Reshaping a nanobody against an ArnR1-like winged helix-turn-helix protein

How does a binder grip a surface that is part grease and part charge? The site on this ArnR1-like winged helix-turn-helix domain-containing protein from Eubacteriales mixes aliphatic and aromatic side chains with glutamates and lysines, mostly on helices, with further rings on a loop at the end of the chain. A binder has to cover nonpolar surface without stranding polar groups away from water.

Target sequence: MSPKQEDIFLHLYAKFKPIDKFFAVKILEDLIIKGELYIEEIYLIFSNRKKAKIRKIIDELYKNHLIQETDKNNKKIYKITNSGEQLIMESYKNHPFF

Starting binder, a 122-residue nanobody: QVQLVESGGGLVQAGGSLRLSCAASGLDDRSYALGWFRQAPGKEREFVAAILYTGFATYADSVKGRFTISRDNSKNTQYLQMNSLKPEDTAVYYCAAGRLGALVTGENAAYWGQGTQVTVSS

Folding the sequences together gives this model.
């Protein structure tokens, strides 16, 4: 993880370790790209590895209002919130690659 | 290959309006944030506006309420509607695309158009 990736979450995710911020950003970006994802699809982003860690990260994202959880087809489905989109876009706004 | 082509720049009186367009090719539009930056003579390039595939948009404070960014995902084209133009908006405006995922991988994923001149006379 580059220093720029770590800076994305520094002020919003003081609780996340640097590596956990990587997973959190990847989940948020995939929700932007794909619209909504079931929990199984989120696990597949990481090839079904580290599920306990990914579960905790999803819970923290939900607790901080960066994702929302709804029911669809009797399963939990996740979608990024406006706050989550704002987080990602603030990173782009100030990103030295952009 | 990704190409961005701007159009719509020109000369306009203060208080007037312009609409910039940027046609993008060679990219998967779901994976890109699209945006505009501008550069006035002797100044650094500055952020103006950006928009996600979802329609979520953000703006520089200096243009909020006056500028509106939009995208037509079916045409892979973004637009910048500029209203209530001021002489300080005079700049070369650059269309930009930033690939989502680059923040995670650290790859350089920004693409730039050639720029279009906007001149606002008093």
């Amino acid at each position: 993880m580059s220093p720029k990736q770590e800076d994305i979450f520094l002020h919003l995710y003081a609780k996340f370790k640097p590596i956990d911020k990587f997973f959190a950003v990847k989940i948020l970006e995939d929700l932007i790209i794909k619209g909504e994802l079931y929990i199984e699809e989120i696990y597949l982003i990481f090839s079904n590895r580290k599920k306990a860690k990914i579960r905790k990260i999803i819970d923290e994202l939900y607790k901080n209002h960066l994702i929302q959880e709804t029911d669809k087809n009797n399963k939990k489905i996740y979608k990024i919130t406006n706050s989550g989109e704002q987080l990602i876009m603030e990173s782009y706004k100030n990103h030295p690659f952009f | 290959q990704v190409q961005l082509v701007e159009s719509g720049g020109g000369l306009v009186q203060a208080g007037g309006s312009l609409r910039l367009s940027c046609a993008a090719s060679g990219l998967d539009d779901r994976s890109y944030a699209l945006g505009w930056f501008r550069q006035a003579p002797g100044k650094e390039r500055e952020f103006v506006a950006a928009i996600l595939y979802t329609g979520f948009a953000t703006y520089a404070d200096s243009v909020k309420g006056r500028f509106t960014i939009s995208r037509d995902n079916s045409k892979n084209t973004q637009y910048l509607q500029m209203n209530s133009l001021k002489p300080e908006d005079t700049a070369v405006y650059y269309c930009a695309a930033g690939r989502l995922g680059a923040l995670v991988t650290g790859e350089n994923a920004a693409y730039w158009g050639q720029g279009t001149q906007v001149t606002v006379s008093s």

Residues are numbered sequentially along each chain, not by an antibody scheme. All structures and effects here are computed predictions, and real binding may differ.

At the outset, the binder's CDR2 loop lies against target Ile32, Glu85 and Met89, while its CDR3 reaches from target Phe22 and Val25 to Tyr92, Phe97 and Phe98. Each step makes one or more swaps in the parent sequence, meaning the best binder so far, and is compared with that parent.

Step 1. Would you expect V104S to loosen this binder's hold on the target? Result: No, the predicted hold is about the same. In CDR3, Val104 rests against target Phe22 and Val25, whereas the smaller, polar serine only grazes Phe22. That nonpolar contact apparently contributes little. The parent sequence stays as it is.

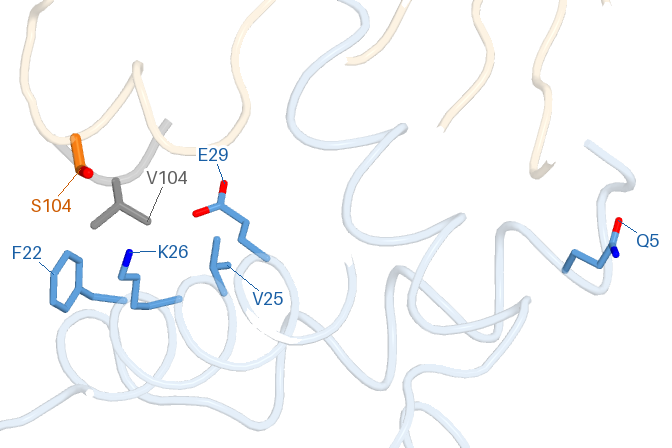
V104S near target Phe22, Val25 and Lys26, with the old side chain in gray, the new one in orange and target residues in blue. These views use one predicted model apiece and draw its polar contacts as dashes; some don't hold up in repeat predictions, and the text doesn't count them.

Step 2. How does predicted affinity respond to G101R? Result: It falls. Gly101 in CDR3 hydrogen-bonds through its backbone to target Glu29, and with arginine there the binder has no reliable modelled placement. A positive charge might seem to suit a glutamate, but the loop may need glycine's small size or flexibility. The swap is dropped.

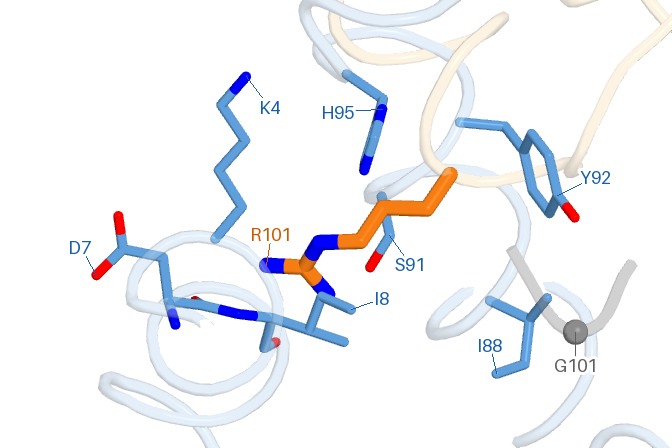
G101R laid onto the parent's pose, with target Asp7, Ile88, Ser91 and Tyr92.

Step 3. True or false: A33L/Y53W weakens predicted binding. Result: False, it is predicted to strengthen it. In CDR1, Ala33 only brushes target Met89 and Phe98, while leucine reaches target Tyr92 and Phe97. In CDR2, Tyr53 has no lasting contact, while tryptophan, whose ring NH is a donor, hydrogen-bonds to the backbone of target Ile32. Either the added nonpolar packing or the new bond could be responsible. Both swaps enter the parent sequence.

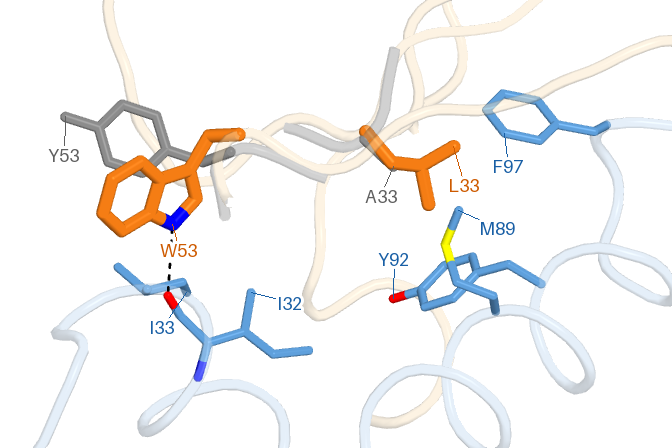
A33L/Y53W with target Ile32, Ile33, Met89, Tyr92 and Phe97.

Step 4. Should we expect G98V to leave binding intact, or change it? Result: Change it, for the better in the prediction. Gly98 in CDR3 hardly meets target Phe97, but valine nestles against target Tyr92 and Phe98, plausibly filling a gap beside their rings. Binder Trp112 gains contact with target Phe98, and target Phe97 trades binder Leu33, Phe37 and Ala96 for Asn108. Val98 is carried forward.

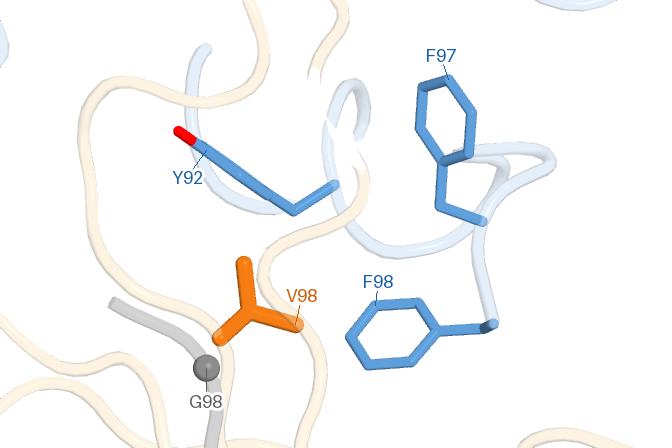
G98V beside target Tyr92, Phe97 and Phe98.

Step 5. Is L103Q/G106T expected to increase affinity? Result: No, a large decrease is expected. Both positions are in CDR3. Leu103 lies against target Val25, Ser91, Tyr92 and His95. Glutamine keeps the Tyr92 contact and hydrogen-bonds to the target backbone at Ser91 and Asn94, while Thr106 loses glycine's faint touch on target Phe97. Binder Phe37 and Val98 also lose their aromatic partners. New polar bonds seem not to repay the lost packing, though the blame cannot be divided. Neither swap is kept.

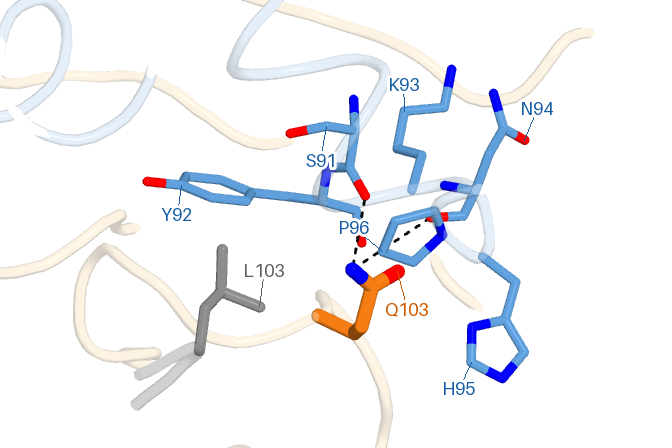
L103Q with target Ser91, Tyr92, Asn94 and His95, the parent laid onto the variant's pose.

Step 6. Would A57T/A102I be a setback for this binder? Result: Yes, predicted binding worsens. Position 57 in CDR2 just skims target Met89 as either residue. In CDR3, Ile102 retains alanine's backbone hydrogen bond to target Tyr92 and adds packing against it. These contacts do not explain the loss, although two beta-branched side chains could strain the loops. The parent keeps both alanines.

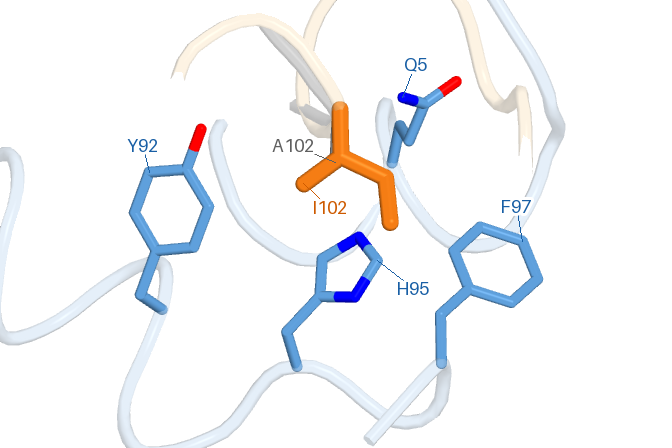
A102I near target Tyr92, His95 and Phe97.

Step 7. Would you expect G106D/E107L to loosen the binder's hold? Result: No, the modelled hold is essentially unchanged. Both original CDR3 residues only graze target Phe97. Asp106 lightly touches target His95 and Phe97, and Leu107 finds no regular partner. Binder Val104 slips off target Lys26, and binder Asn108 off target Phe97, at no evident cost, suggesting that this stretch is peripheral. The pair is not adopted.

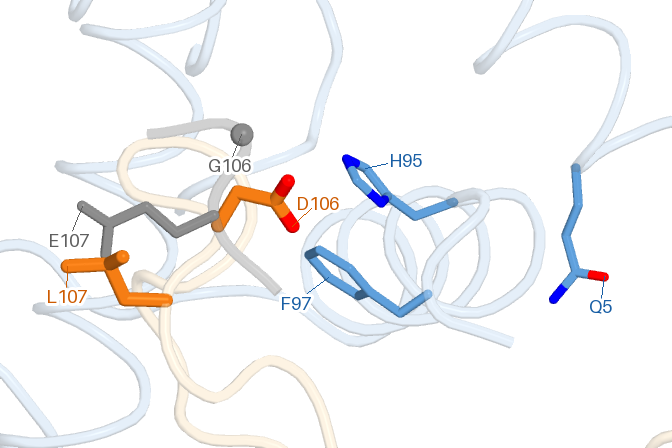
G106D/E107L with target Gln5, His95 and Phe97.

Step 8. What happens to predicted affinity with V98P? Result: It drops. Proline keeps valine's contact with target Tyr92 but loses Phe98, and the binder shifts. Binder Tyr32 now meets target Glu29 and Ile32, but binder Arg30, Trp53 and Phe56 lose contacts with target Ile33, Ile32 and Asn82, respectively. Proline's constrained backbone may reshape the base of CDR3. Valine stays.

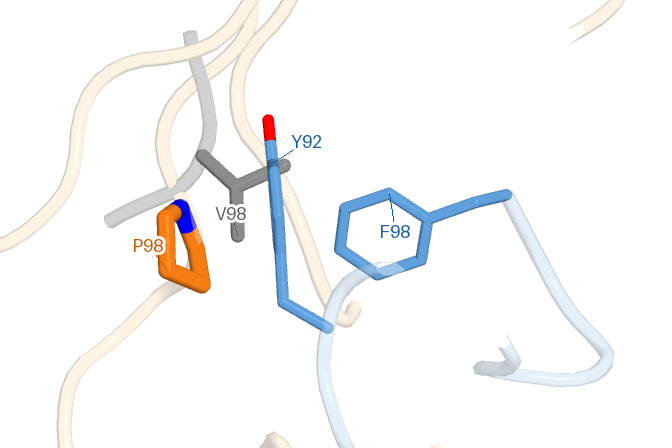
V98P beside target Tyr92 and Phe98.

Step 9. True or false: L100K/A110W makes this a weaker binder in the model. Result: True, much weaker. In CDR3, Leu100 sits among target Glu29, Ile32, Ile33 and Tyr92, and lysine gives up that packing for a salt bridge to target Asp30. Further along the loop, Trp110 leans on target Phe98, where alanine only brushed Phe97. Binder Trp53 also loses its hydrogen bond. Vacating a largely nonpolar patch is a likely cost, but the bulky tryptophan may contribute. Both swaps are discarded.

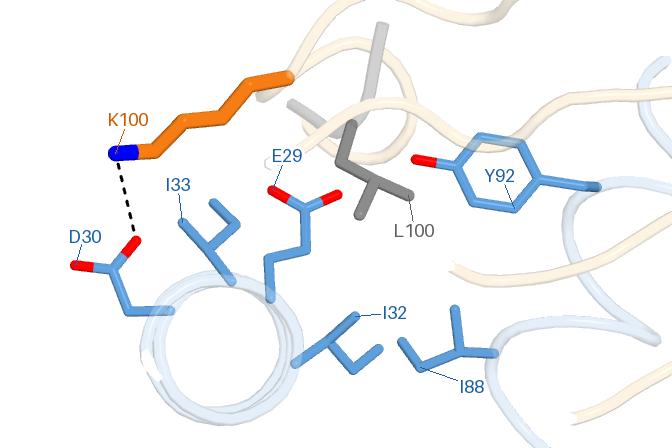
L100K among target Glu29, Asp30, Ile32, Ile33 and Tyr92.

Step 10. Should we expect L33F/I51G to preserve binding, or alter it? Result: Preserve it, as far as the prediction can tell. Phe33 keeps leucine's contacts with target Met89 and Tyr92 and extends to Lys93 and Phe98. Position 51 in CDR2 is marginal to target Met89 before and after. The extra contact may add little, or removing the isoleucine may cancel a gain. The parent sequence is unchanged.

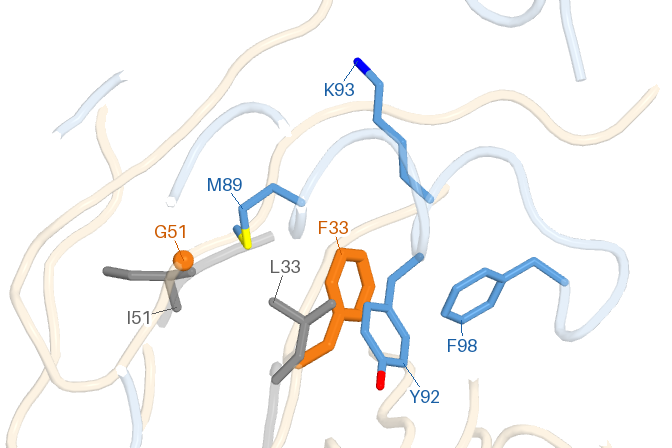
L33F/I51G with target Met89, Tyr92, Lys93 and Phe98.

Step 11. Is G106A expected to raise affinity? Result: No, a decrease is expected. Alanine loses glycine's slight contact with target Phe97. As in step 5, binder Phe37 and Val98 leave their aromatic partners, while binder Thr58 and Tyr59 engage target Lys93. Binder Lys64 also comes near that like charge. A change in loop shape is possible, but aspartate was tolerated here alongside E107L, so glycine is not strictly required. The swap is set aside.

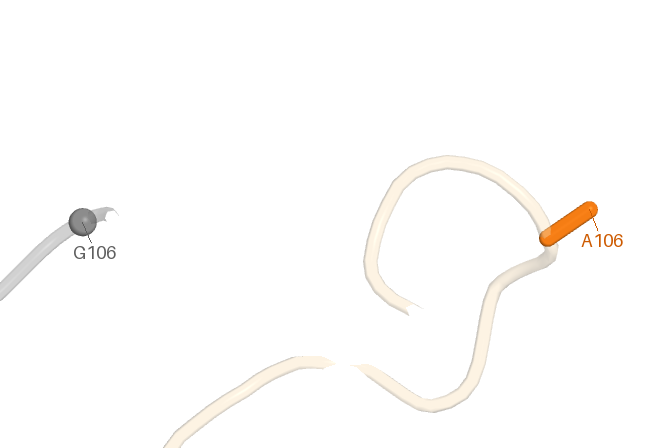
G106A with the parent laid onto the variant's pose and no target residue near enough to draw.

Step 12. Would L52Y/L100W set this binder back? Result: Yes, predicted binding is far worse. Leu52 in CDR2 fits against target Ile32, Glu85 and Met89, and Leu100 covers the neighbouring patch around target Ile32, Ile33 and Tyr92. With both enlarged to aromatics, the model cannot place the binder with confidence. One or both rings may be too bulky for these spots. The leucines stay.

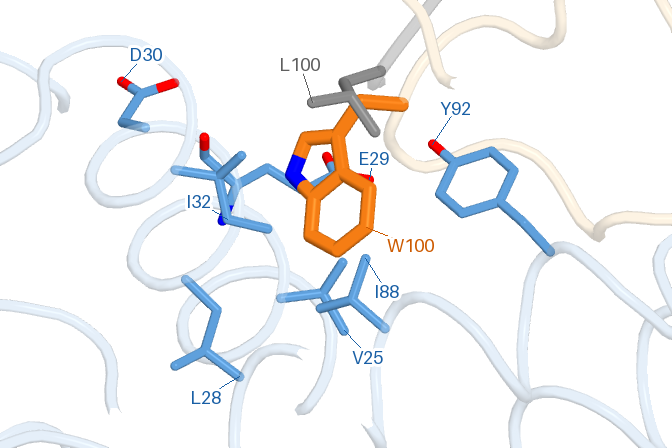
L100W laid onto the parent's pose, with target Glu29, Ile32, Ile88 and Tyr92.

Step 13. Would you expect T54N to loosen the binder's grip? Result: Yes, the predicted grip loosens. Threonine and asparagine at this CDR2 position both hydrogen-bond to target Glu85, so the contacts leave the difference unexplained. Threonine's shorter, branched side chain may present its donor with better geometry. Thr54 is retained.

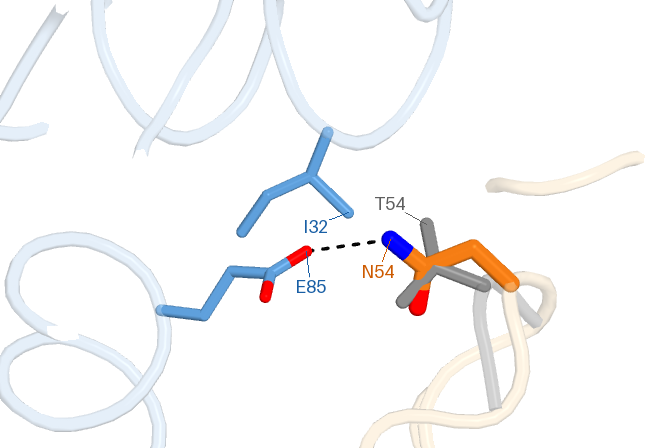
T54N beside target Ile32 and Glu85.

Step 14. How does predicted affinity respond to L52M/L100E? Result: It falls sharply. The two leucines pack on either side of their shared partner, target Ile32, and the variant has no dependable modelled pose. Methionine is nonpolar but more flexible, and glutamate would bring negative charge to a greasy patch near target Glu29 and Asp30. The charge is the likelier culprit, though neither swap is tested alone. Neither is kept.

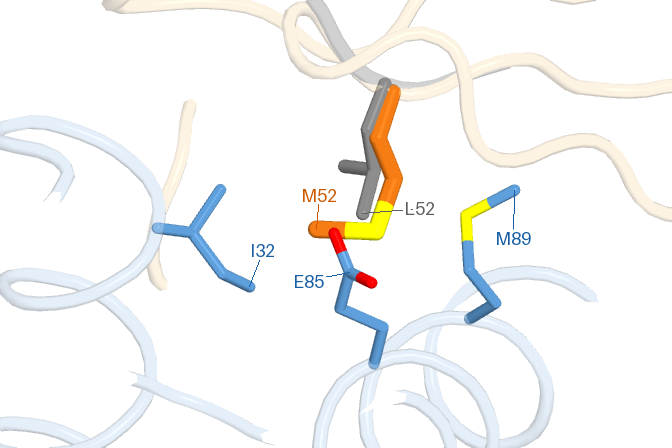
L52M laid onto the parent's pose, with target Ile32, Glu85 and Met89.

Step 15. True or false: F56T/A110P lowers predicted affinity. Result: False, predicted affinity rises. Phe56 in CDR2 spreads over target Asn82, Glu85, Gln86 and Met89. Threonine still packs against Glu85 and Met89 and adds a hydrogen bond to Glu85, while binder Ala57 gains a backbone bond to target Gln86. Pro110 meets target Phe97 and Phe98, where alanine only skimmed Phe97, although binder Asn108 loses that ring. A hydroxyl suits an acid and proline suits aromatic faces, so either swap may help. Both join the parent sequence.

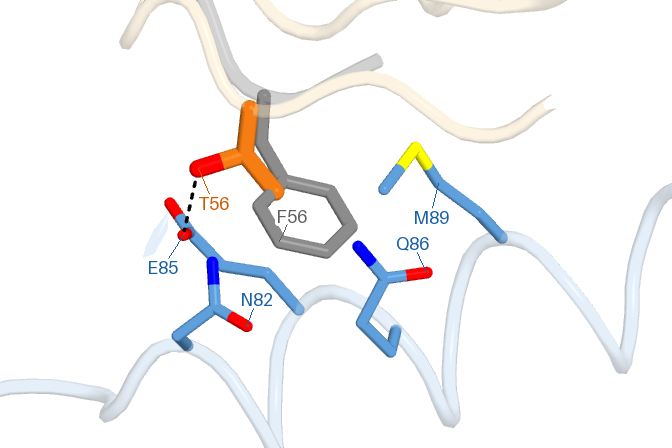
F56T with target Asn82, Glu85, Gln86 and Met89.

Step 16. Should we expect R99S to leave binding intact, or change it? Result: Leave it intact, by prediction. Arg99 in CDR3 makes only glancing contact with target Tyr92, and serine hydrogen-bonds to that residue through the backbone. The long, charged side chain seems to contribute little. The parent keeps arginine.

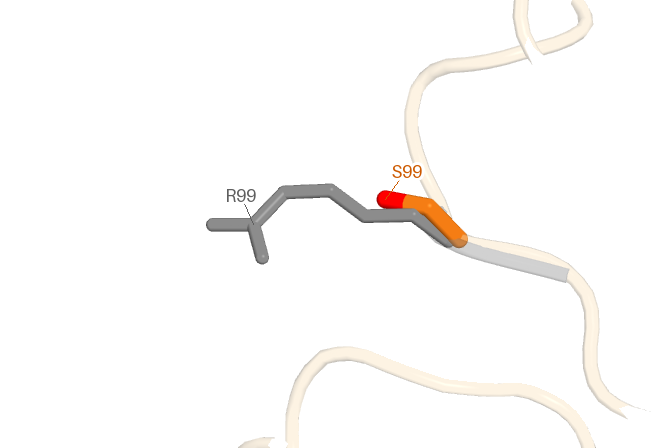
R99S, with no target residue close enough to be drawn.

Step 17. Is L33Y expected to increase affinity? Result: No, a decrease is expected. Tyrosine packs against target Met89 and Tyr92 just as leucine does, so the contacts offer no clear reason. Since phenylalanine was tolerated alongside I51G, an unpaired hydroxyl may be more troublesome than the ring itself. Leu33 remains.

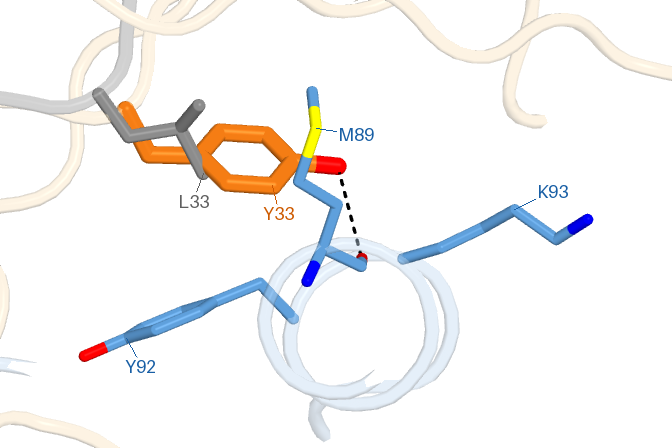
L33Y near target Met89, Tyr92 and Lys93.

The best design overall comes from step 15 and carries A33L/Y53W/F56T/G98V/A110P. It is predicted to bind far better than the starting nanobody, and its interface is modelled with confidence.

Final sequence: QVQLVESGGGLVQAGGSLRLSCAASGLDDRSYLLGWFRQAPGKEREFVAAILWTGTATYADSVKGRFTISRDNSKNTQYLQMNSLKPEDTAVYYCAAVRLGALVTGENAPYWGQGTQVTVSS

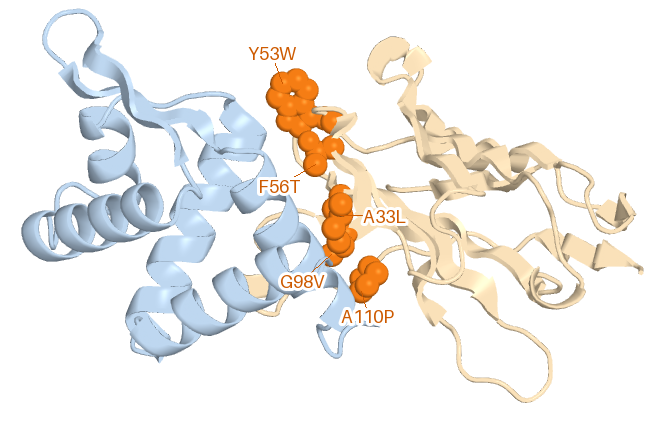
The whole final complex, with the target in pale blue, the binder in pale orange and side chains that differ from the start as orange spheres.

What does this target want from a binder? The predictions favor moderately sized nonpolar side chains across its hydrophobic surface. Binder Leu52 and Leu100 cover target Ile32 and its surroundings, Leu33 covers target Met89 and Tyr92, and Leu103 reaches target Val25 and Tyr92. Binder Val98 and Pro110, with framework Phe37 and Trp112, meet the aromatic cluster of target Tyr92, Phe97 and Phe98. At the polar edge, the favored design offers Thr54 and Thr56 to target Glu85 and Trp53 to the backbone of target Ile32, while small Gly101 and Ala102 make backbone bonds to target Tyr92. Binder positions 99 and 104 appear to accept serine at little cost.

The predictions argue against arginine at binder position 101, proline at 98, tyrosine at 33, asparagine at 54 and alanine at 106. They also disfavor every variant that replaces Leu52, Leu100 or Leu103, whether with charge, polarity, flexibility or bulk, though those swaps all come in pairs. In these models, a new hydrogen bond or salt bridge looks most useful when the nonpolar core of the interface stays in place.